The target is DNA endonuclease VII.

Target sequence: MKLKNAQLAPIRIQMRAKQGGLCAVCQLPVPLDNAVLDHCHRHGALRGVLHRSCNSMLGVLENNRGRYGLGDDTQFSAFLTHAAAYIIRHKEPQTKFLHPTFLTEDEKRLKRNEKARKKRATSPAKVSK

Starting minibinder: QTLDEIADELMAETLELQELAKSIKDEEDREDALTNLEFAKIHYKEARAETDERDKAVIVKEYGEAVAAARKFIDERR

Structure prediction before any mutation:
């Protein structure tokens, strides 16, 4: 059944209640004033009630998956399933190696000093009229 | 006036509007009005069940908006 605009507000409230007041994606409480009704862009059916932020992030992921080579459903699902644990695990270093593009505070200070010295050396000293 | 009392008044108005909608001559408009009013009753059910006062206030506010829109729709067509 295709809903009319007037029917969206009551359906949103009902669906959130059926979800126990929890966002369908992150499973954390979603207050009604931050609750949005989500639907599938491929077939149009309602999916659930989400936080506004969860809905926006899901949209970014779904809309851009093909651009980044994750168009295959199996790989996309595997990525989403494992990404959170990977990020959490690596909040602390898991190896002793640092990537060469990472700069320590000392390295950042040295790079700032070198840049300042070069800028002074290449600055014009001529006074114009 | 409590949020439950406001919801009760809105439900009474919903029932009144269902009777007024029956006088709409155009069949499609009549069925649209009646269907939207039946959906609006979801607000009543959920408002009376809601225990969080902040969420209940949102439900009651949206119910008032739905009832007002339904009254306007019906008045324009009967």
């Amino acid at each position: 059944m295709k809903l009319k605009n007037a029917q969206l507000a009551p359906i949103r409230i009902q669906m959130r209640a059926k979800q126990g007041g929890l966002c369908a994606v992150c499973q954390l409480p979603v207050p009604l004033d931050n609750a949005v009704l989500d639907h599938c862009h491929r077939h149009g059916a309602l999916r659930g009630v989400l936080h506004r932020s969860c809905n926006s992030m899901l949209g970014v992921l779904e809309n851009n998956r093909g651009r980044y080579g994750l168009g295959d459903d199996t790989q996309f699902s595997a990525f989403l399933t494992h990404a959170a644990a990977y990020i959490i695990r690596h909040k602390e270093p898991q190896t002793k190696f640092l990537h060469p593009t990472f700069l320590t505070e000392d390295e950042k200070r040295l790079k700032r000093n070198e840049k300042a010295r070069k800028k002074r050396a290449t600055s014009p000293a001529k006074v114009s009229k | 006036q409590t949020l439950d009392e406001i919801a009760d008044e809105l439900m009474a108005e919903t029932l009144e509007l269902q009777e007024l909608a029956k006088s709409i001559k155009d069949e499609e408009d009549r069925e649209d009005a009646l269907t939207n009013l039946e959906f609006a009753k979801i607000h009543y059910k959920e408002a009376r069940a809601e225990t969080d006062e902040r969420d209940k206030a949102v439900i009651v506010k949206e119910y008032g908006e739905a009832v007002a829109a339904a009254r306007k729709f019906i008045d324009e067509r009967r």

All structures and binding effects described here are computed predictions rather than measurements.

## Round 1: p.Asp32Glu and p.Phe73Trp

The binder's Asp32, on helix 2, forms a salt bridge with target Lys4, while Phe73, on helix 3, has no steady contact with the target. If p.Asp32Glu and p.Phe73Trp are introduced, binding is predicted to improve, making this the best design so far.

Glu32 keeps the salt bridge and also packs against Lys4, and binder His43 gains contact with target Ile13. Trp73 stays out of the interface. Glutamate's extra reach is the likelier explanation, though this round cannot separate the edits. Both carry forward.

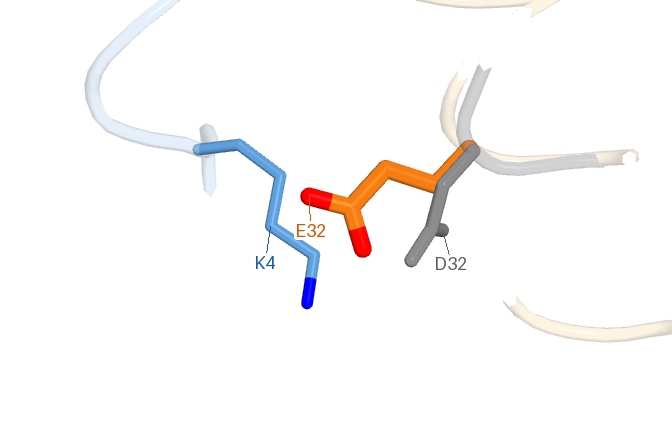
A close-up of p.Asp32Glu beside target Lys4, with the old side chain gray, the new one orange and the target blue. Only one of the repeated predictions is pictured each time, with dashes for its possible hydrogen bonds; the text follows the consensus of the predictions, so the two can differ.

## Round 2: p.Glu32Lys

This edit reverses the charge of binder Glu32, the partner of target Lys4. For the binder carrying p.Glu32Lys, predicted association is strongly disfavored relative to the best design so far.

Lys32 makes no lasting target contact, probably because like charges repel. Binder His43 loses target Ile13, and a salt bridge from binder Glu50 to target Arg16 does not compensate. Glu32 stays.

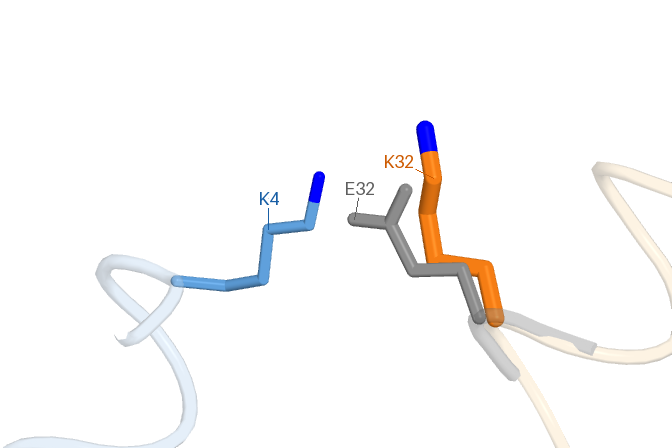
The p.Glu32Lys edit beside target Lys4.

## Round 3: p.Asp52Asn and p.Asp75Glu

Neither binder Asp52, in a loop, nor Asp75, on helix 3, steadily touches the target. The predicted change in binding for p.Asp52Asn with p.Asp75Glu is essentially none.

The new residues also stay clear of the target, which probably explains why these mild changes matter so little. Neither is kept.

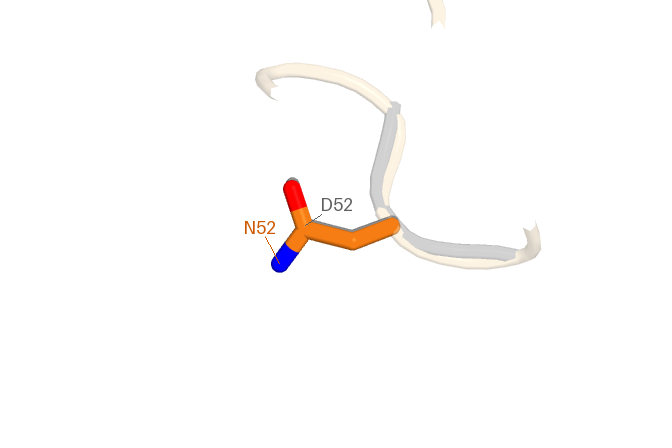
The p.Asp52Asn edit, with no target residue close enough to draw.

## Round 4: p.Asn36Met and p.Asp55Glu

Binder Asn36, on helix 2, hydrogen-bonds to target Gln7. Asp55, on helix 3, forms a salt bridge with target Arg16, rests against target Leu32 and hydrogen-bonds to that leucine's backbone. When p.Asn36Met and p.Asp55Glu are introduced, the modelled complex is much weaker.

The binder cannot be placed confidently, so its contacts are unknown. Methionine lacks asparagine's amide, and glutamate may be too long for the backbone bond; either could be responsible. Both are dropped.

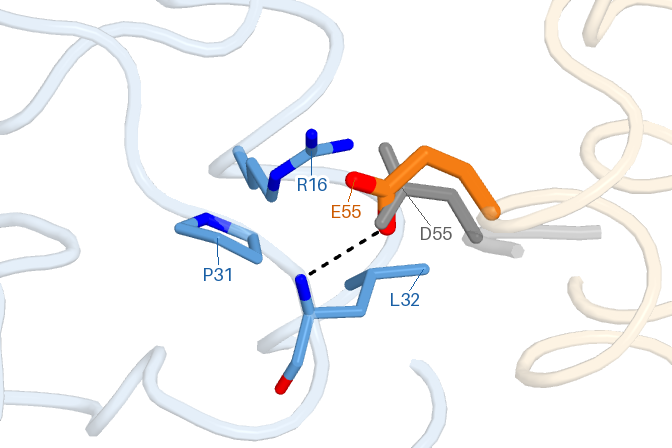
The p.Asp55Glu edit with target Arg16, Pro31 and Leu32.

## Round 5: p.Phe39Ile and p.Ile42Met

On binder helix 2, Phe39 lies against target Met1, Leu3, Gln7 and Ile11, and Ile42 against Pro10 and Gln14. If p.Phe39Ile and p.Ile42Met are introduced, binding is expected to weaken sharply.

No reliable binding arrangement emerges. Both replacements are hydrophobic, which suggests that shape matters at one or both positions. The original residues stay.

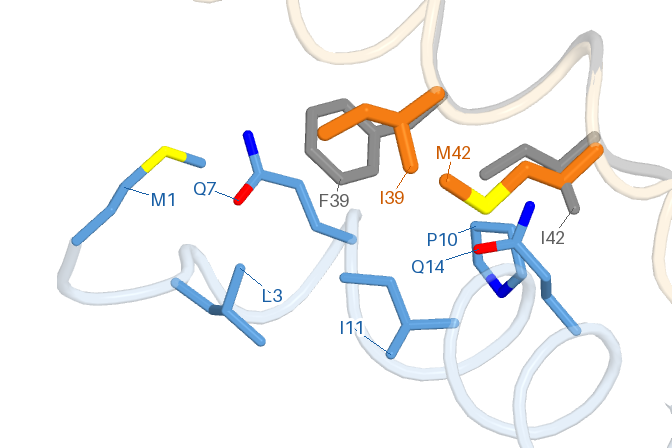
The p.Phe39Ile and p.Ile42Met edits with target Met1, Leu3, Gln7, Pro10, Ile11 and Gln14.

## Round 6: p.Glu32Asp and p.Leu34Phe

Binder Glu32 packs against target Lys4 and pairs with its charge, while Leu34, also on helix 2, has no steady target contact. For the binder carrying p.Glu32Asp and p.Leu34Phe, predicted association is disfavored relative to the best design so far.

Asp32 keeps the salt bridge but loses the packing, and Phe34 stays outside the interface. Binder His43 loses target Ile13, while binder Phe39 gains Pro10. This echoes round 1 in favoring the longer acid, although Phe34 may contribute. Neither edit is kept.

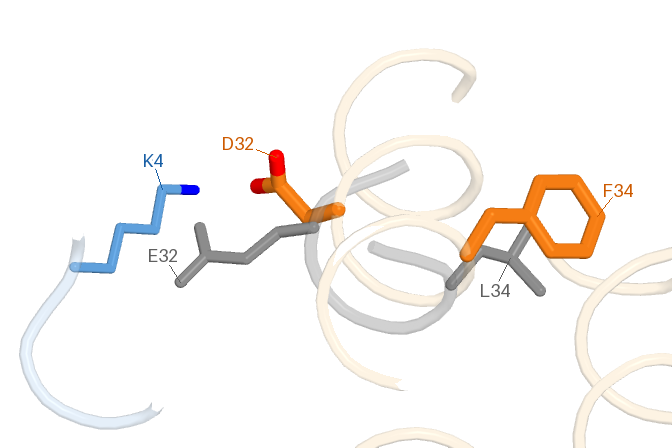
The p.Glu32Asp and p.Leu34Phe edits with target Lys4.

## Round 7: p.Glu50Asp and p.Arg54Glu

The binder's loop residue Glu50 only grazes target Arg16, while Arg54, on helix 3, forms a salt bridge with target Asp33. The predicted effect of p.Glu50Asp with p.Arg54Glu is a decrease in binding.

Neither new residue holds a target contact, and binder Asp55 loses its backbone bond and packing with target Leu32. Placing an acid opposite Asp33 plausibly pushes this region apart. Both edits are discarded.

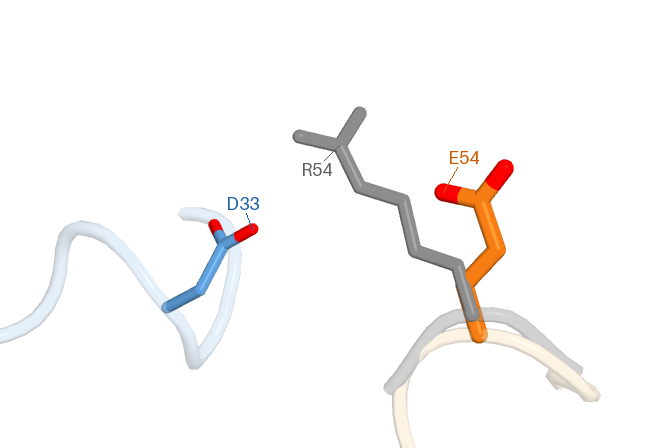
The p.Arg54Glu edit with target Asp33.

## Round 8: p.Glu32Asn

Here a shorter, neutral amide replaces the binder acid that pairs with target Lys4. When p.Glu32Asn is introduced, the computed complex is much weaker.

Asn32 hardly reaches Lys4. The similarly sized aspartate keeps a salt bridge and fares less badly in round 6, so negative charge appears to matter beyond length alone. Glu32 stays.

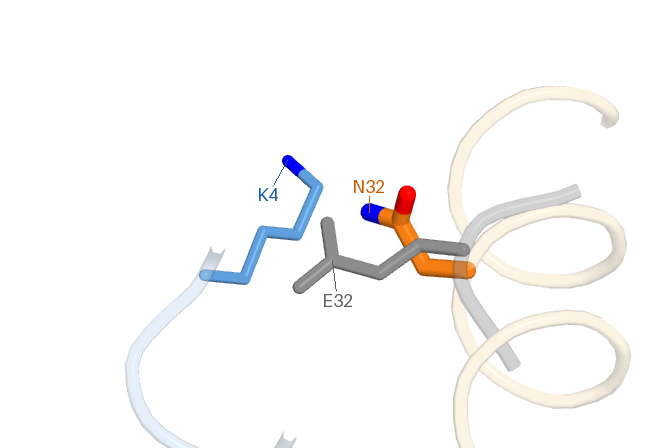
The p.Glu32Asn edit beside target Lys4.

## Round 9: p.Glu32Val and p.Arg54Val

Binder Glu32 and Arg54 form salt bridges with target Lys4 and Asp33, respectively. If p.Glu32Val and p.Arg54Val are introduced, binding is predicted to weaken greatly.

Val32 still packs against Lys4, but Val54 has no steady partner. Binder His43 loses target Ile13, while binder Glu50 pairs with Arg16. Nonpolar packing seems a poor substitute for the lost charge pairing, and neither edit is retained.

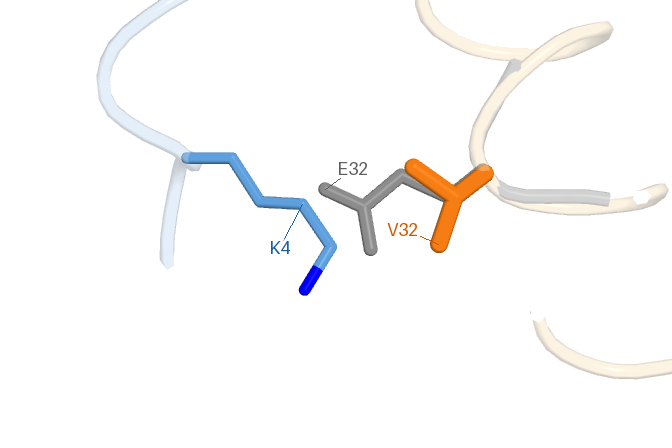
The p.Glu32Val edit beside target Lys4.

## Round 10: p.Val58His and p.Glu62Tyr

On binder helix 3, Val58 touches target Leu32, and Glu62 forms a salt bridge with target Arg12. For the binder carrying p.Val58His and p.Glu62Tyr, modelled association is far less favorable than for the best design so far.

The binder's position becomes too uncertain to read contacts from. The bulky rings may crowd the interface, and tyrosine cannot supply glutamate's charge. Both edits are dropped.

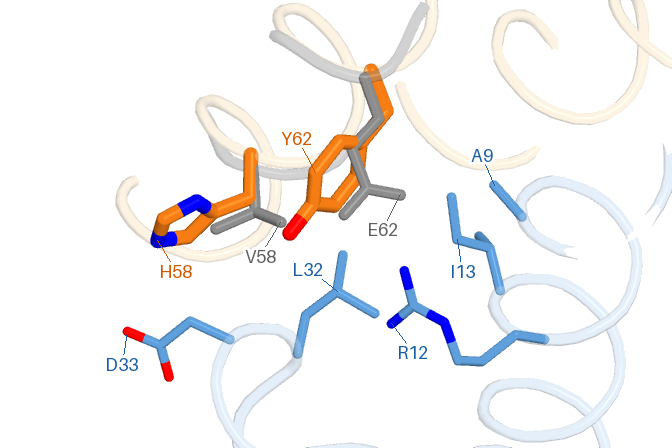
The p.Val58His and p.Glu62Tyr edits with target Ala9, Arg12, Ile13, Leu32 and Asp33.

## Round 11: p.Asp55Gly

This edit removes the side chain of binder Asp55, which engages target Arg16 and Leu32. The predicted change in binding for p.Asp55Gly is a large decrease.

Gly55 merely brushes Leu32, with no salt bridge or backbone hydrogen bond, and binder His43 loses target Ile13. The missing polar contacts probably explain the drop, though glycine may also loosen the helix. Asp55 stays.

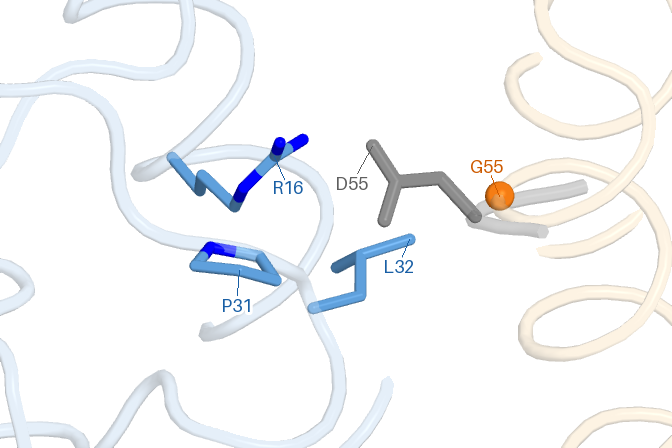
The p.Asp55Gly edit with target Arg16, Pro31 and Leu32.

## Round 12: p.Glu62Ile

A branched hydrophobic residue replaces binder Glu62, the salt-bridge partner of target Arg12. When p.Glu62Ile is introduced, the complex is predicted to be much weaker.

There is no trustworthy placement to inspect, but leaving Arg12 without a countercharge is a plausible cause that also fits the tyrosine in round 10. Glu62 is retained.

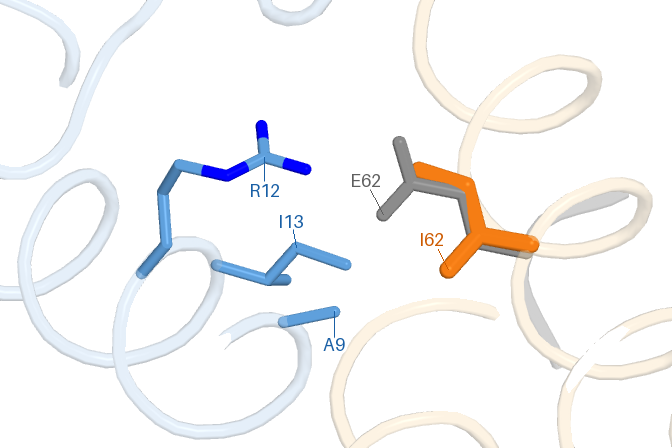
The p.Glu62Ile edit with target Ala9, Arg12 and Ile13.

## Round 13: p.Glu46Met and p.Asp55Pro

Binder Glu46, on helix 2, rests against target Ile13, while Asp55 holds target Arg16 and Leu32. If p.Glu46Met and p.Asp55Pro are introduced, binding is expected to fall steeply.

Met46 preserves the Ile13 contact, but Pro55 only skims Leu32. Losing aspartate's polar contacts is the likelier cause, as with glycine, although methionine's effect is not isolated. Neither edit carries forward.

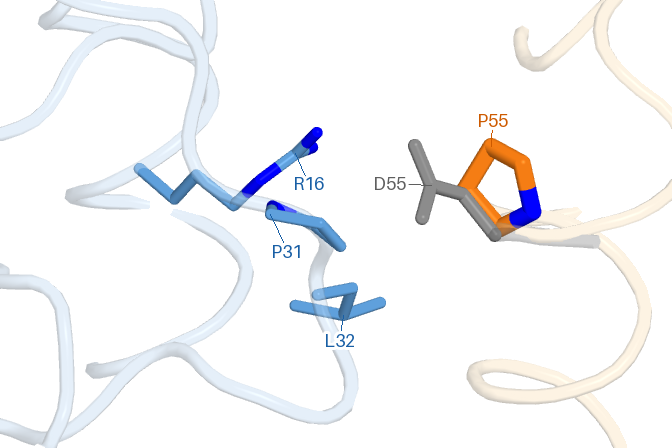
The p.Asp55Pro edit with target Arg16, Pro31 and Leu32.

## Round 14: p.Asp55Val

Binder Asp55, which links target Arg16 and Leu32, becomes a nonpolar residue of similar size. For the binder carrying p.Asp55Val, predicted association is heavily disfavored relative to the best design so far.

Val55 packs against Leu32 but makes neither the salt bridge nor the backbone bond, and binder Arg54 loses its pairing with target Asp33. Filling the space is apparently not enough, so Asp55 stays.

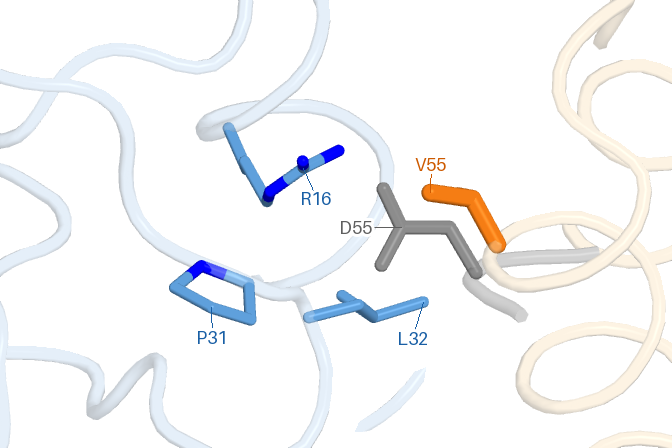
The p.Asp55Val edit with target Arg16, Pro31 and Leu32.

## Round 15: p.Ile42Asp and p.His43Leu

On binder helix 2, Ile42 touches target Pro10 and Gln14, and His43 covers Ala9, Pro10 and Ile13. The computed effect of p.Ile42Asp with p.His43Leu is a large decrease in binding.

Asp42 touches and hydrogen-bonds to Gln14 but loses Pro10, and Leu43 loses Ala9. Binder Phe39 trades target Leu3 for Pro10, and binder Arg54 gains Pro31. Placing a charge beside a hydrophobic patch may cost more than the hydrogen bond returns, though leucine could share the blame. Both are discarded.

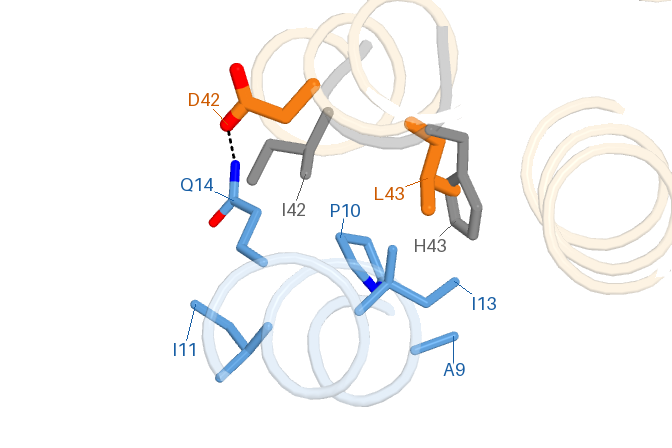
The p.Ile42Asp and p.His43Leu edits with target Ala9, Pro10, Ile11, Ile13 and Gln14.

## Round 16: p.His43Phe

This edit swaps the ring of binder His43, which lies on target Ala9, Pro10 and Ile13. When p.His43Phe is introduced, the modelled complex is tighter, and this becomes the best design so far.

Phe43 touches the same residues, and binder Glu50 gains a salt bridge with target Arg16. That bridge also appears in poorer designs, so the likelier reason is that a larger, nonpolar ring better suits this hydrophobic patch.

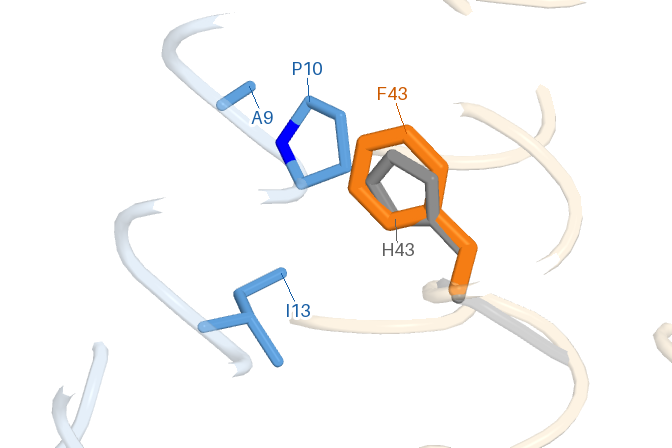
The p.His43Phe edit with target Ala9, Pro10 and Ile13.

## Round 17: p.Glu32Asp and p.Phe43Arg

Binder Glu32 pairs with target Lys4, and Phe43 covers target Ala9, Pro10 and Ile13. If p.Glu32Asp and p.Phe43Arg are introduced, binding is predicted to weaken sharply.

No dependable bound arrangement is found. Earlier designs with Asp32 still dock, so suspicion falls on arginine, which brings a charge to a nonpolar patch near target Arg12. Neither edit is kept.

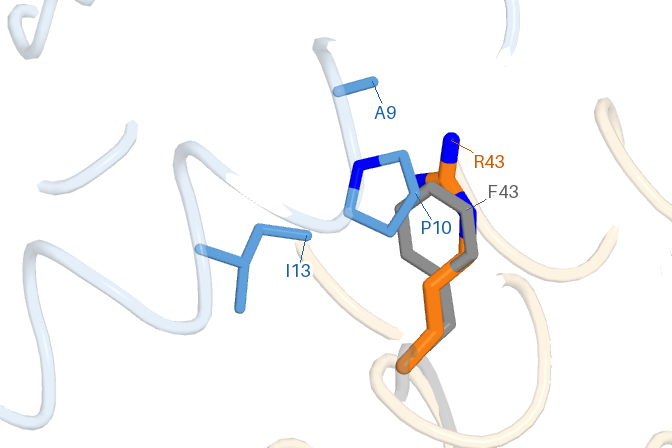
The p.Phe43Arg edit with target Ala9, Pro10 and Ile13.

## What this target wants from a binder

The best design overall comes from round 16 and carries p.Asp32Glu, p.His43Phe and p.Phe73Trp. It is predicted to bind far better than the starting design, with a confidently modelled interface.

Final sequence: QTLDEIADELMAETLELQELAKSIKDEEDREEALTNLEFAKIFYKEARAETDERDKAVIVKEYGEAVAAARKWIDERR

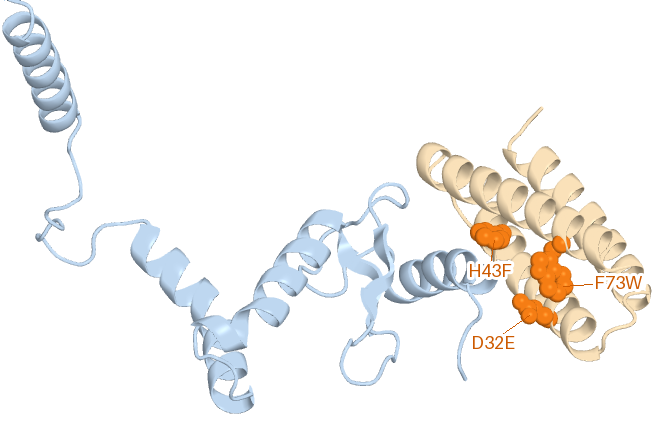
The whole final complex, with the target pale blue, the binder pale orange and side chains that differ from the start as orange spheres.

The predictions favor a hydrophobic center flanked by matched charges. On binder helix 2, Phe39, Ile42 and Phe43 cover the target surface around Pro10, with a nonpolar aromatic ring the best option tried at position 43. On helix 3, Val58 and Ile59 meet target Leu32, though Ile59 is untested.

Around that center, the favored binder has glutamate at 32 for target Lys4, glutamate at 62 for Arg12, and aspartate at 55 for Arg16 and the Leu32 backbone. Single edits support each of these. Binder Arg54, facing target Asp33, and Asn36, facing Gln7, also look worth keeping, but their evidence comes from paired edits, as does that for Phe39, Ile42 and Val58.

The predictions argue against neutralizing or reversing the paired charges, trading them for hydrophobic packing, or putting charged side chains at binder positions 42 and 43.